The target is an N-acetyltransferase from Actinomycetes.

Target sequence: MSAAAAPAPPPVVLAPMTDGHAEAVLEIYRLGIATGDATFETAPPSWDRFTATRLPEHRWVALDPDRGTVLGWVACGAVSDRCVYAGVVEHSVYVHPDARGRGVGRLLLRRLIDSTERAGIWTIQSGIFPENVASLALHRSCGFRTVGVRERLGRHHDRWRDVVLLERRSPTIA

Starting minibinder: LSKAEIRLMMRIAWRAKRAIARRMARSGGGDDSGSSNDDDDELYFILKQLQKFLVDLLDRIDAAEQ

Predicted structure:
């Protein structure tokens, strides 16, 4: 055993989301909702509703392999009932507050991009509150472009909220 | 109808919708040819309506179990 080995930060491991992750996924979702700047939602859904309303593929968790804890998750759903938009999804990415600053969000978003692109999904969209500067920066760093600002799109906690629309078009799906 | 059965039906519906999406991606996302796109559009819509019904059913079962 080398006494000179400095501990590296433990790597973050990505894995497909399973039912065994449900409690942690919903808790991280609840924590994100509590920030007031992540979503219009006011409470997490039941696990059955979570899984029913999202694509069964392209669901990833980030894990701390030493502790076995979930650090964050990503999943996506359809944006339209119309078949011509079947290859367009919207996504959510959430990182546990205690895991911020470890690149977890970037790893999850890159995994989603790769997974969806391989499956023939050509566009990923995200609506982000302008106050969520970290998420805007993350998405832009992953090749999302700002399409525009949707002004006072919905009410949240008794006030109107703007939503920044971002999207990434796959460069490889012609 | 159990929650497990509803989840299975949701998975089947998603898989069917994914098959349509893959066909659209191979034909090019901008394929505007006529009647084949109409059939896919109708089937996709029907599958979405089924999914909406199944989600409503899940919500009702959850409420009854509270």
């Amino acid at each position: 055993m080398s006494a000179a080995a400095a501990p590296a930060p433990p790597p973050v491991v990505l894995a497909p989301m399973t039912d065994g992750h449900a409690e942690a996924v919903l808790e991280i979702y609840r924590l994100g909702i509590a920030t007031g700047d992540a979503t219009f939602e006011t409470a997490p859904p039941s696990w059955d509703r979570f899984t029913a309303t999202r694509l069964p593929e392209h669901r990833w968790v980030a894990l701390d392999p030493d502790r076995g804890t979930v650090l964050g998750w990503v999943a996506c759903g359809a944006v339209s009932d119309r078949c011509v938009y079947a290859g367009v999804v919207e996504h959510s990415v959430y990182v546990h507050p205690d895991a911020r600053g470890r690149g977890v969000g970037r790893l999850l978003l890159r995994r989603l991009i790769d997974s969806t692109e391989r499956a023939g999904i050509w566009t990923i969209q995200s609506g982000i509150f302008p106050e969520n500067v970290a998420s805007l920066a993350l998405h832009r760093s992953c090749g999302f472009r700002t399409v525009g600002v949707r002004e006072r799109l919905g009410r949240h906690h008794d006030r109107w909220r703007d939503v920044v629309l971002l999207e990434r078009r796959s460069p490889t799906i012609a | 109808l159990s929650k497990a059965e509803i989840r299975l039906m949701m998975r089947i519906a998603w898989r069917a919708k994914r098959a349509i999406a893959r066909r659209m991606a191979r034909s090019g996302g901008g394929d505007d040819s006529g009647s084949s796109n109409d059939d896919d559009d109708e089937l996709y819509f029907i599958l979405k309506q089924l999914q909406k019904f199944l989600v409503d059913l899940l919500d009702r079962i959850d409420a009854a179990e509270q």

Nothing here was tested at the bench: every structure and every effect on binding is a model's prediction.

## Trial 1

Let's talk about Trp14Phe, Arg22Gly and Leu58Met. In the binder's first helix, Trp14 packs against target residues Thr53 to Pro56 and Ala78 and hydrogen-bonds to the backbone of Ala52 and Arg54, while Arg22 grazes Ala119. Leu58, in the second helix, rests on target Asp48. Together the mutations are predicted to hurt binding badly. No reliable pose emerges, and the blame cannot be divided. The starting design remains the parent.

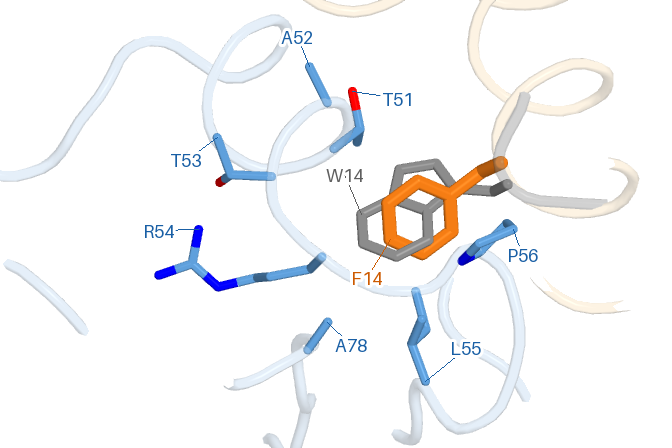
Trp14Phe near target Thr51 to Pro56 and Ala78, with the old side chain gray, the new one orange and target residues blue. Throughout, dashed lines are the polar contacts of just the one model drawn; a bond that most other predictions lack is treated as absent in the text.

## Trial 2

Ile20Tyr, Ala21Lys and Asp41Ser come together. Ile20 brushes target Cys83, Ala21 sits on Ala86, and second-helix Asp41 packs against Cys83 and hydrogen-bonds to its backbone. The variant's predicted grip loosens sharply. With no dependable pose, the cause is unclear, and the parent stays.

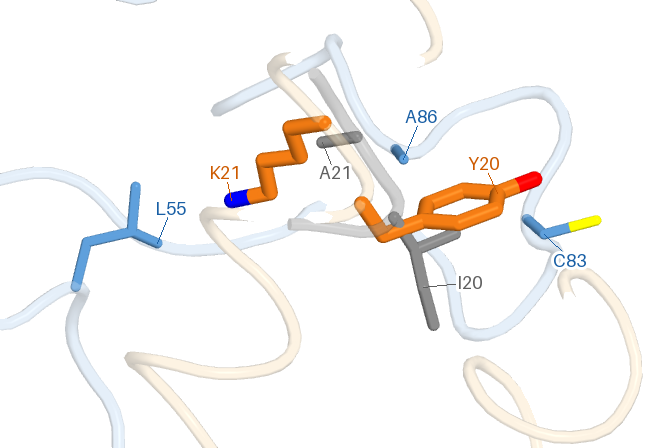
Ala21Lys and Ile20Tyr near target Leu55, Cys83 and Ala86.

## Trial 3

Trp14Phe is combined with Ala21Phe and Ser36Glu. Trp14 lies along target Ala52 to Pro56, Ala21 meets Ala86, and second-helix Ser36 has no lasting contact. By the model's reckoning, this is a far weaker binder than the parent. It cannot be placed with confidence and is dropped. Trp14Phe, shared with trial 1, is a suspect.

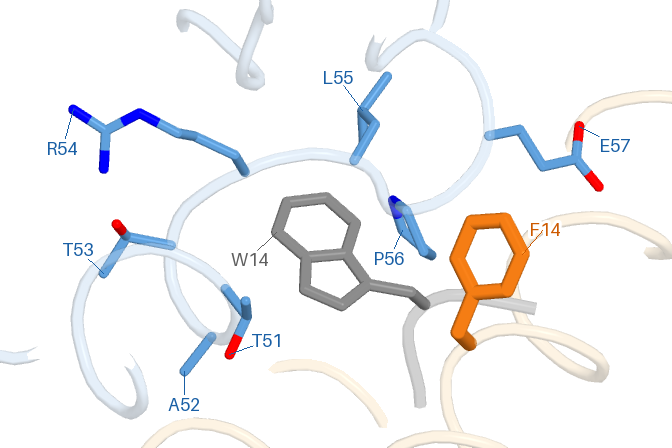
Trp14Phe beside target Thr51 to Glu57.

## Trial 4

Consider Trp14Met alone, which removes the indole ring from target Ala52 to Pro56. It hurts predicted binding severely, leaving no trustworthy pose. Flexible methionine probably replaces neither the ring's broad face nor its hydrogen-bonding NH. Trp14 stays.

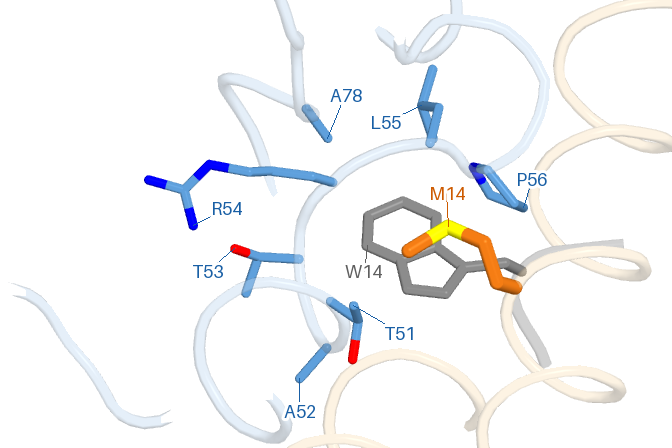
Trp14Met beside target Thr51 to Pro56 and Ala78.

## Trial 5

Ala21Phe enlarges a side chain that touches only target Ala86. The modelled grip tightens. Phe21 covers Ala86, Gly87, Gly120, Ile121 and Trp122, where glycines probably leave room for a ring beside nonpolar side chains. This seems to outweigh the loss of Lys3's packing on target Asp48 and of Trp14's Ala78 contact and Arg54 hydrogen bond. The variant becomes the parent.

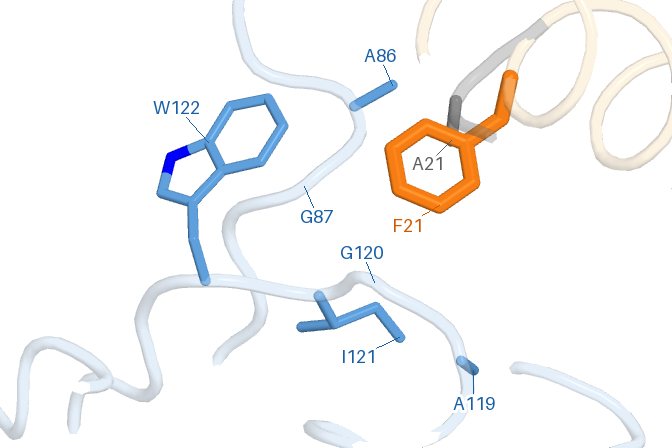
Ala21Phe among target Ala86, Gly87 and Ala119 to Trp122.

## Trial 6

Ile20Phe puts a ring next door, where isoleucine only skims target Cys83. The model rates this a much weaker binder than the parent and finds no convincing pose. So slight an original contact does not explain the loss, though a ring may not fit here, which would also agree with Ile20Tyr in trial 2. Ile20 stays.

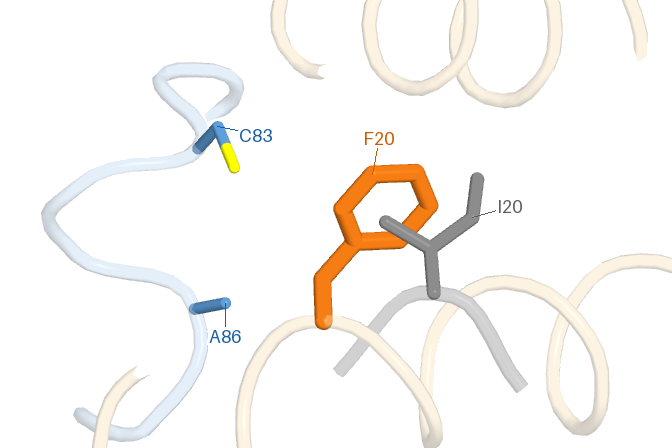
Ile20Phe near target Cys83 and Ala86.

## Trial 7

Next are Lys3Arg, Met10Ile and Met24Tyr, all in the first helix. Lys3 forms a salt bridge with target Asp48, Met10 rests on Ala52, and Met24 lightly touches Cys83. The combination hurts predicted binding. Arg3 and Ile10 keep their partners, Tyr24 reaches Val84 and Trp122, and binder Asp41 gains a salt bridge with target Arg82. These contacts do not account for the decline, and the set is dropped.

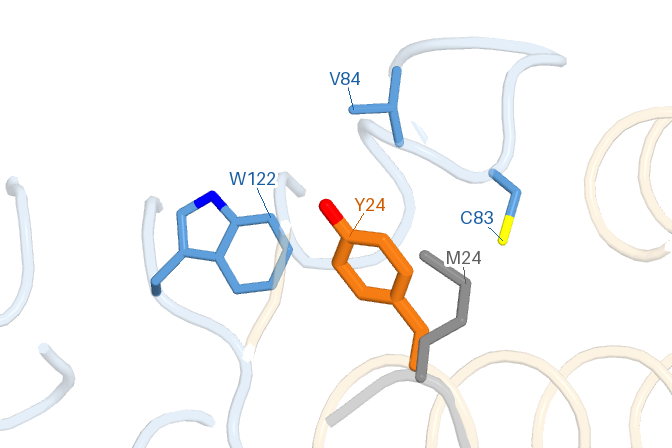
Met24Tyr near target Cys83, Val84 and Trp122.

## Trial 8

Lys3Arg now comes alone, at the salt bridge with target Asp48. The predicted grip tightens. Arg3 keeps the bridge, and binder Asp59 gains packing against target Arg49. Arginine's broad guanidinium group may engage the carboxylate better than lysine does. This suggests that trial 7 suffered from Met10Ile, Met24Tyr or both. Arg3 joins the parent.

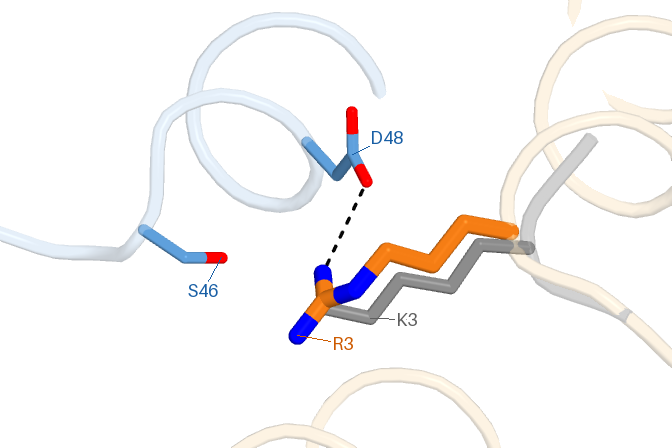
Lys3Arg near target Ser46 and Asp48.

## Trial 9

Asp41Gln removes a charge from a residue that now only grazes target Cys83. By the model's reckoning, the variant binds about as well as the parent. The longer Gln41 packs against Cys83, apparently to little benefit, and the parent is unchanged.

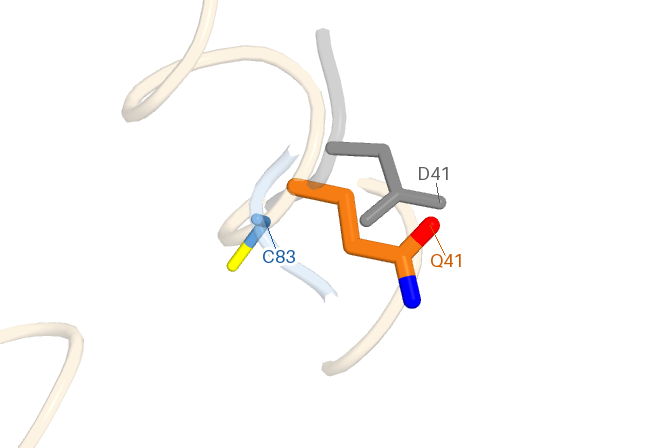
Asp41Gln beside target Cys83.

## Trial 10

Take Asp41Glu, Tyr44Val and Asp62Ser, all in the second helix. Asp41 brushes target Cys83, Tyr44 lies across Asp81, Arg82, Cys83 and Ala86, and Asp62 hydrogen-bonds to Ser46. Predicted binding suffers greatly, with no credible pose. Losing tyrosine's wide coverage of that loop is a plausible cause, but it is not isolated. None of the three is kept.

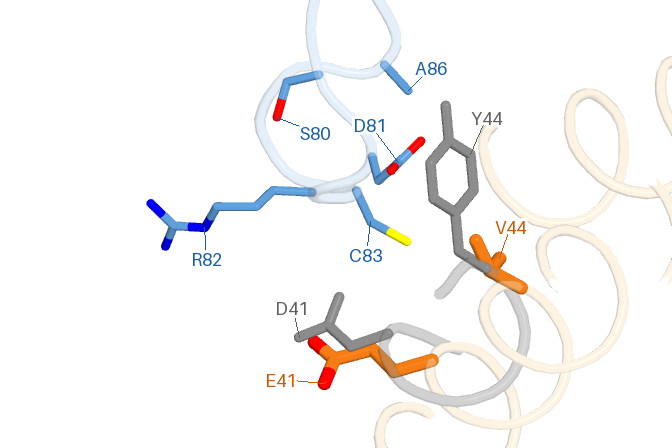
Tyr44Val and Asp41Glu near target Ser80 to Cys83 and Ala86.

## Trial 11

Trp14Phe is tried by itself. In this parent, Trp14 packs against target Arg54, Leu55 and Pro56 and hydrogen-bonds to the Ala52 backbone. The computed grip loosens greatly. Phe14 touches the same residues but has no NH to donate, and binder Tyr44 loses contact with target Asp81. Taken with Trp14Met, this suggests that the site needs the indole's size, its hydrogen bond or both. Trp14 stays.

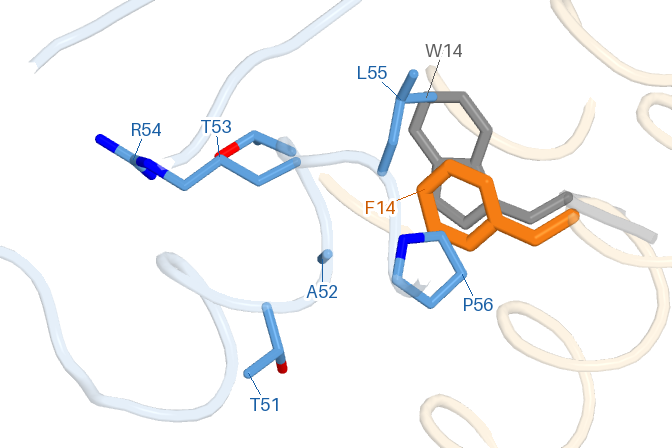
Trp14Phe against target Thr51 to Pro56.

## Trial 12

Asp32Ala alters the loop between the binder's helices, where the aspartate makes no stable target contact. The model judges the variant about as good a binder as the parent. Ala32 is also clear of the target, which probably explains the indifference. It is not carried forward.

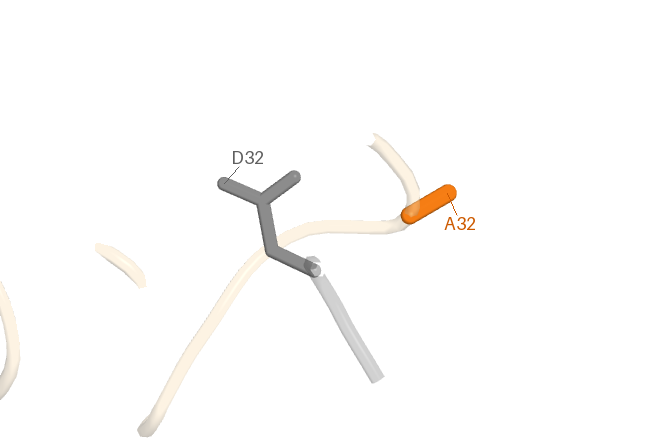
Asp32Ala, with no target residue close enough to draw.

## Trial 13

Now for Gly29Arg, at the end of the first helix, where glycine has no steady partner on the target. It leaves predicted binding essentially unchanged. Arg29 finds no partner either, so its charge seems to add nothing. The parent stands.

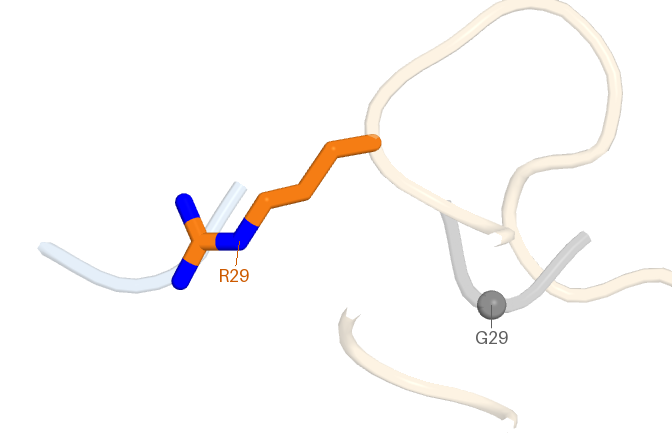
Gly29Arg, with the old binder laid onto the new pose and no target residue close enough to draw.

## Trial 14

Phe21Asn puts a small amide in place of the ring covering target Ala86, Gly87 and Gly120 to Trp122. The predicted grip loosens sharply. Asn21 retains Ala86 and hydrogen-bonds to the Gly120 backbone, while binder Met24 reaches Val84 and Ala25 meets Gly120 and Trp122. Farther off, Arg7 and Asp59 lose their packing on target Asp48 and Arg49, respectively. A hydrogen bond appears to be a poor trade for burying this nonpolar patch, and Phe21 stays.

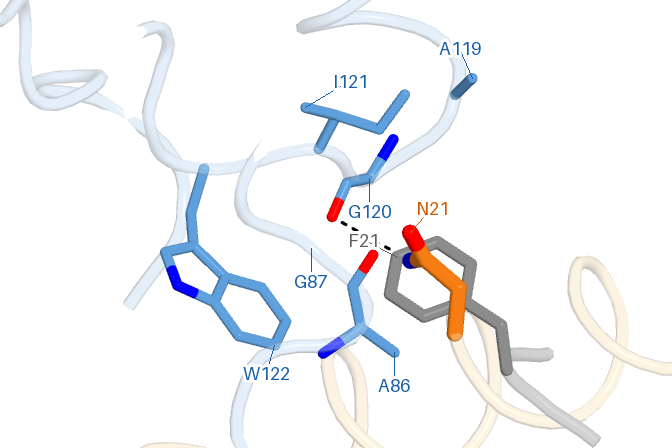
Phe21Asn among target Ala86, Gly87 and Ala119 to Trp122.

## Trial 15

Ala13Leu, Asp41Gln and Lys48Phe are made together. First-helix Ala13 has no regular target contact, Asp41 skims Cys83, and second-helix Lys48 leans on Asp81. By the model's reckoning, the variant is a stronger binder than the parent.

Phe48 spreads over target Ala78, Ser80 and Asp81, Gln41 packs against Cys83, and Leu13 stays out of contact. Binder Gln49 gains a hydrogen bond to Asp81, and Gln51 gains one to the Ala52 backbone. Trp14 gives up its own bond to Ala52 but picks up packing on Thr53, and Arg7 loses a salt bridge with target Asp19. Since Asp41Gln alone made little difference, Phe48's wider packing is the likeliest explanation, although Leu13 could help by stabilizing the binder. All three enter the parent.

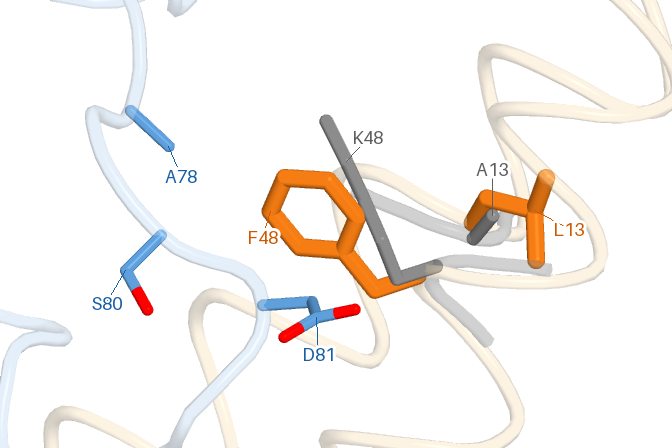
Lys48Phe and Ala13Leu, with target Ala78, Ser80 and Asp81.

## Trial 16

Phe45Tyr adds a hydroxyl to a second-helix ring that rests on target Asp81. It makes no real difference to predicted binding. Tyr45 packs in the same place with no new hydrogen bond, so the hydroxyl seems idle. Phe45 stays.

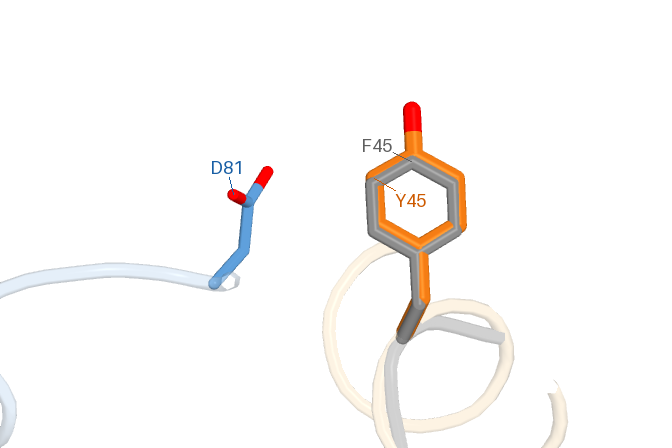
Phe45Tyr beside target Asp81.

## What the predictions favor

The best design comes from trial 15 and carries Lys3Arg, Ala13Leu, Ala21Phe, Asp41Gln and Lys48Phe. It has a confidently modelled interface and is predicted to bind far better than the starting design.

Final sequence: LSRAEIRLMMRILWRAKRAIFRRMARSGGGDDSGSSNDDDQELYFILFQLQKFLVDLLDRIDAAEQ

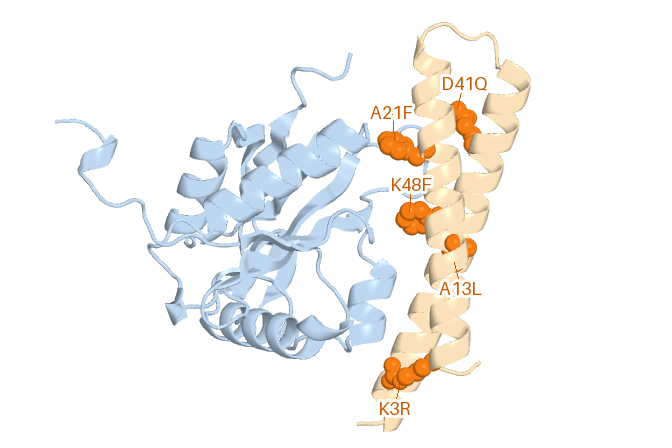
The final complex, with the target pale blue, the binder pale orange and side chains that differ from the start as orange spheres.

The predictions favor aromatic side chains at particular binder positions. Trp14 lies along target Thr53 to Pro56, now hydrogen-bonding to the Thr51 backbone, and Phe21 covers the patch from Ala86 and Gly87 to Trp122. Tyr44 and Phe48 cover the target's Ala78 to Ala86 region, though neither was changed alone.

Around these rings, the model favors complementary polar groups. Binder Arg3, preferred over lysine, joins Arg7 at target Asp48. Binder Arg18 pairs with Glu57, Lys52 with Asp81 and Asp59 with Arg49, although those bridges were never tested directly.

The predictions argue against phenylalanine or methionine at binder position 14, a small or polar side chain at 21, and a ring at 20. The substitutions tried singly at 29, 32, 41 and 45 offer little, and extra contacts, as in trial 7, do not guarantee better predicted binding.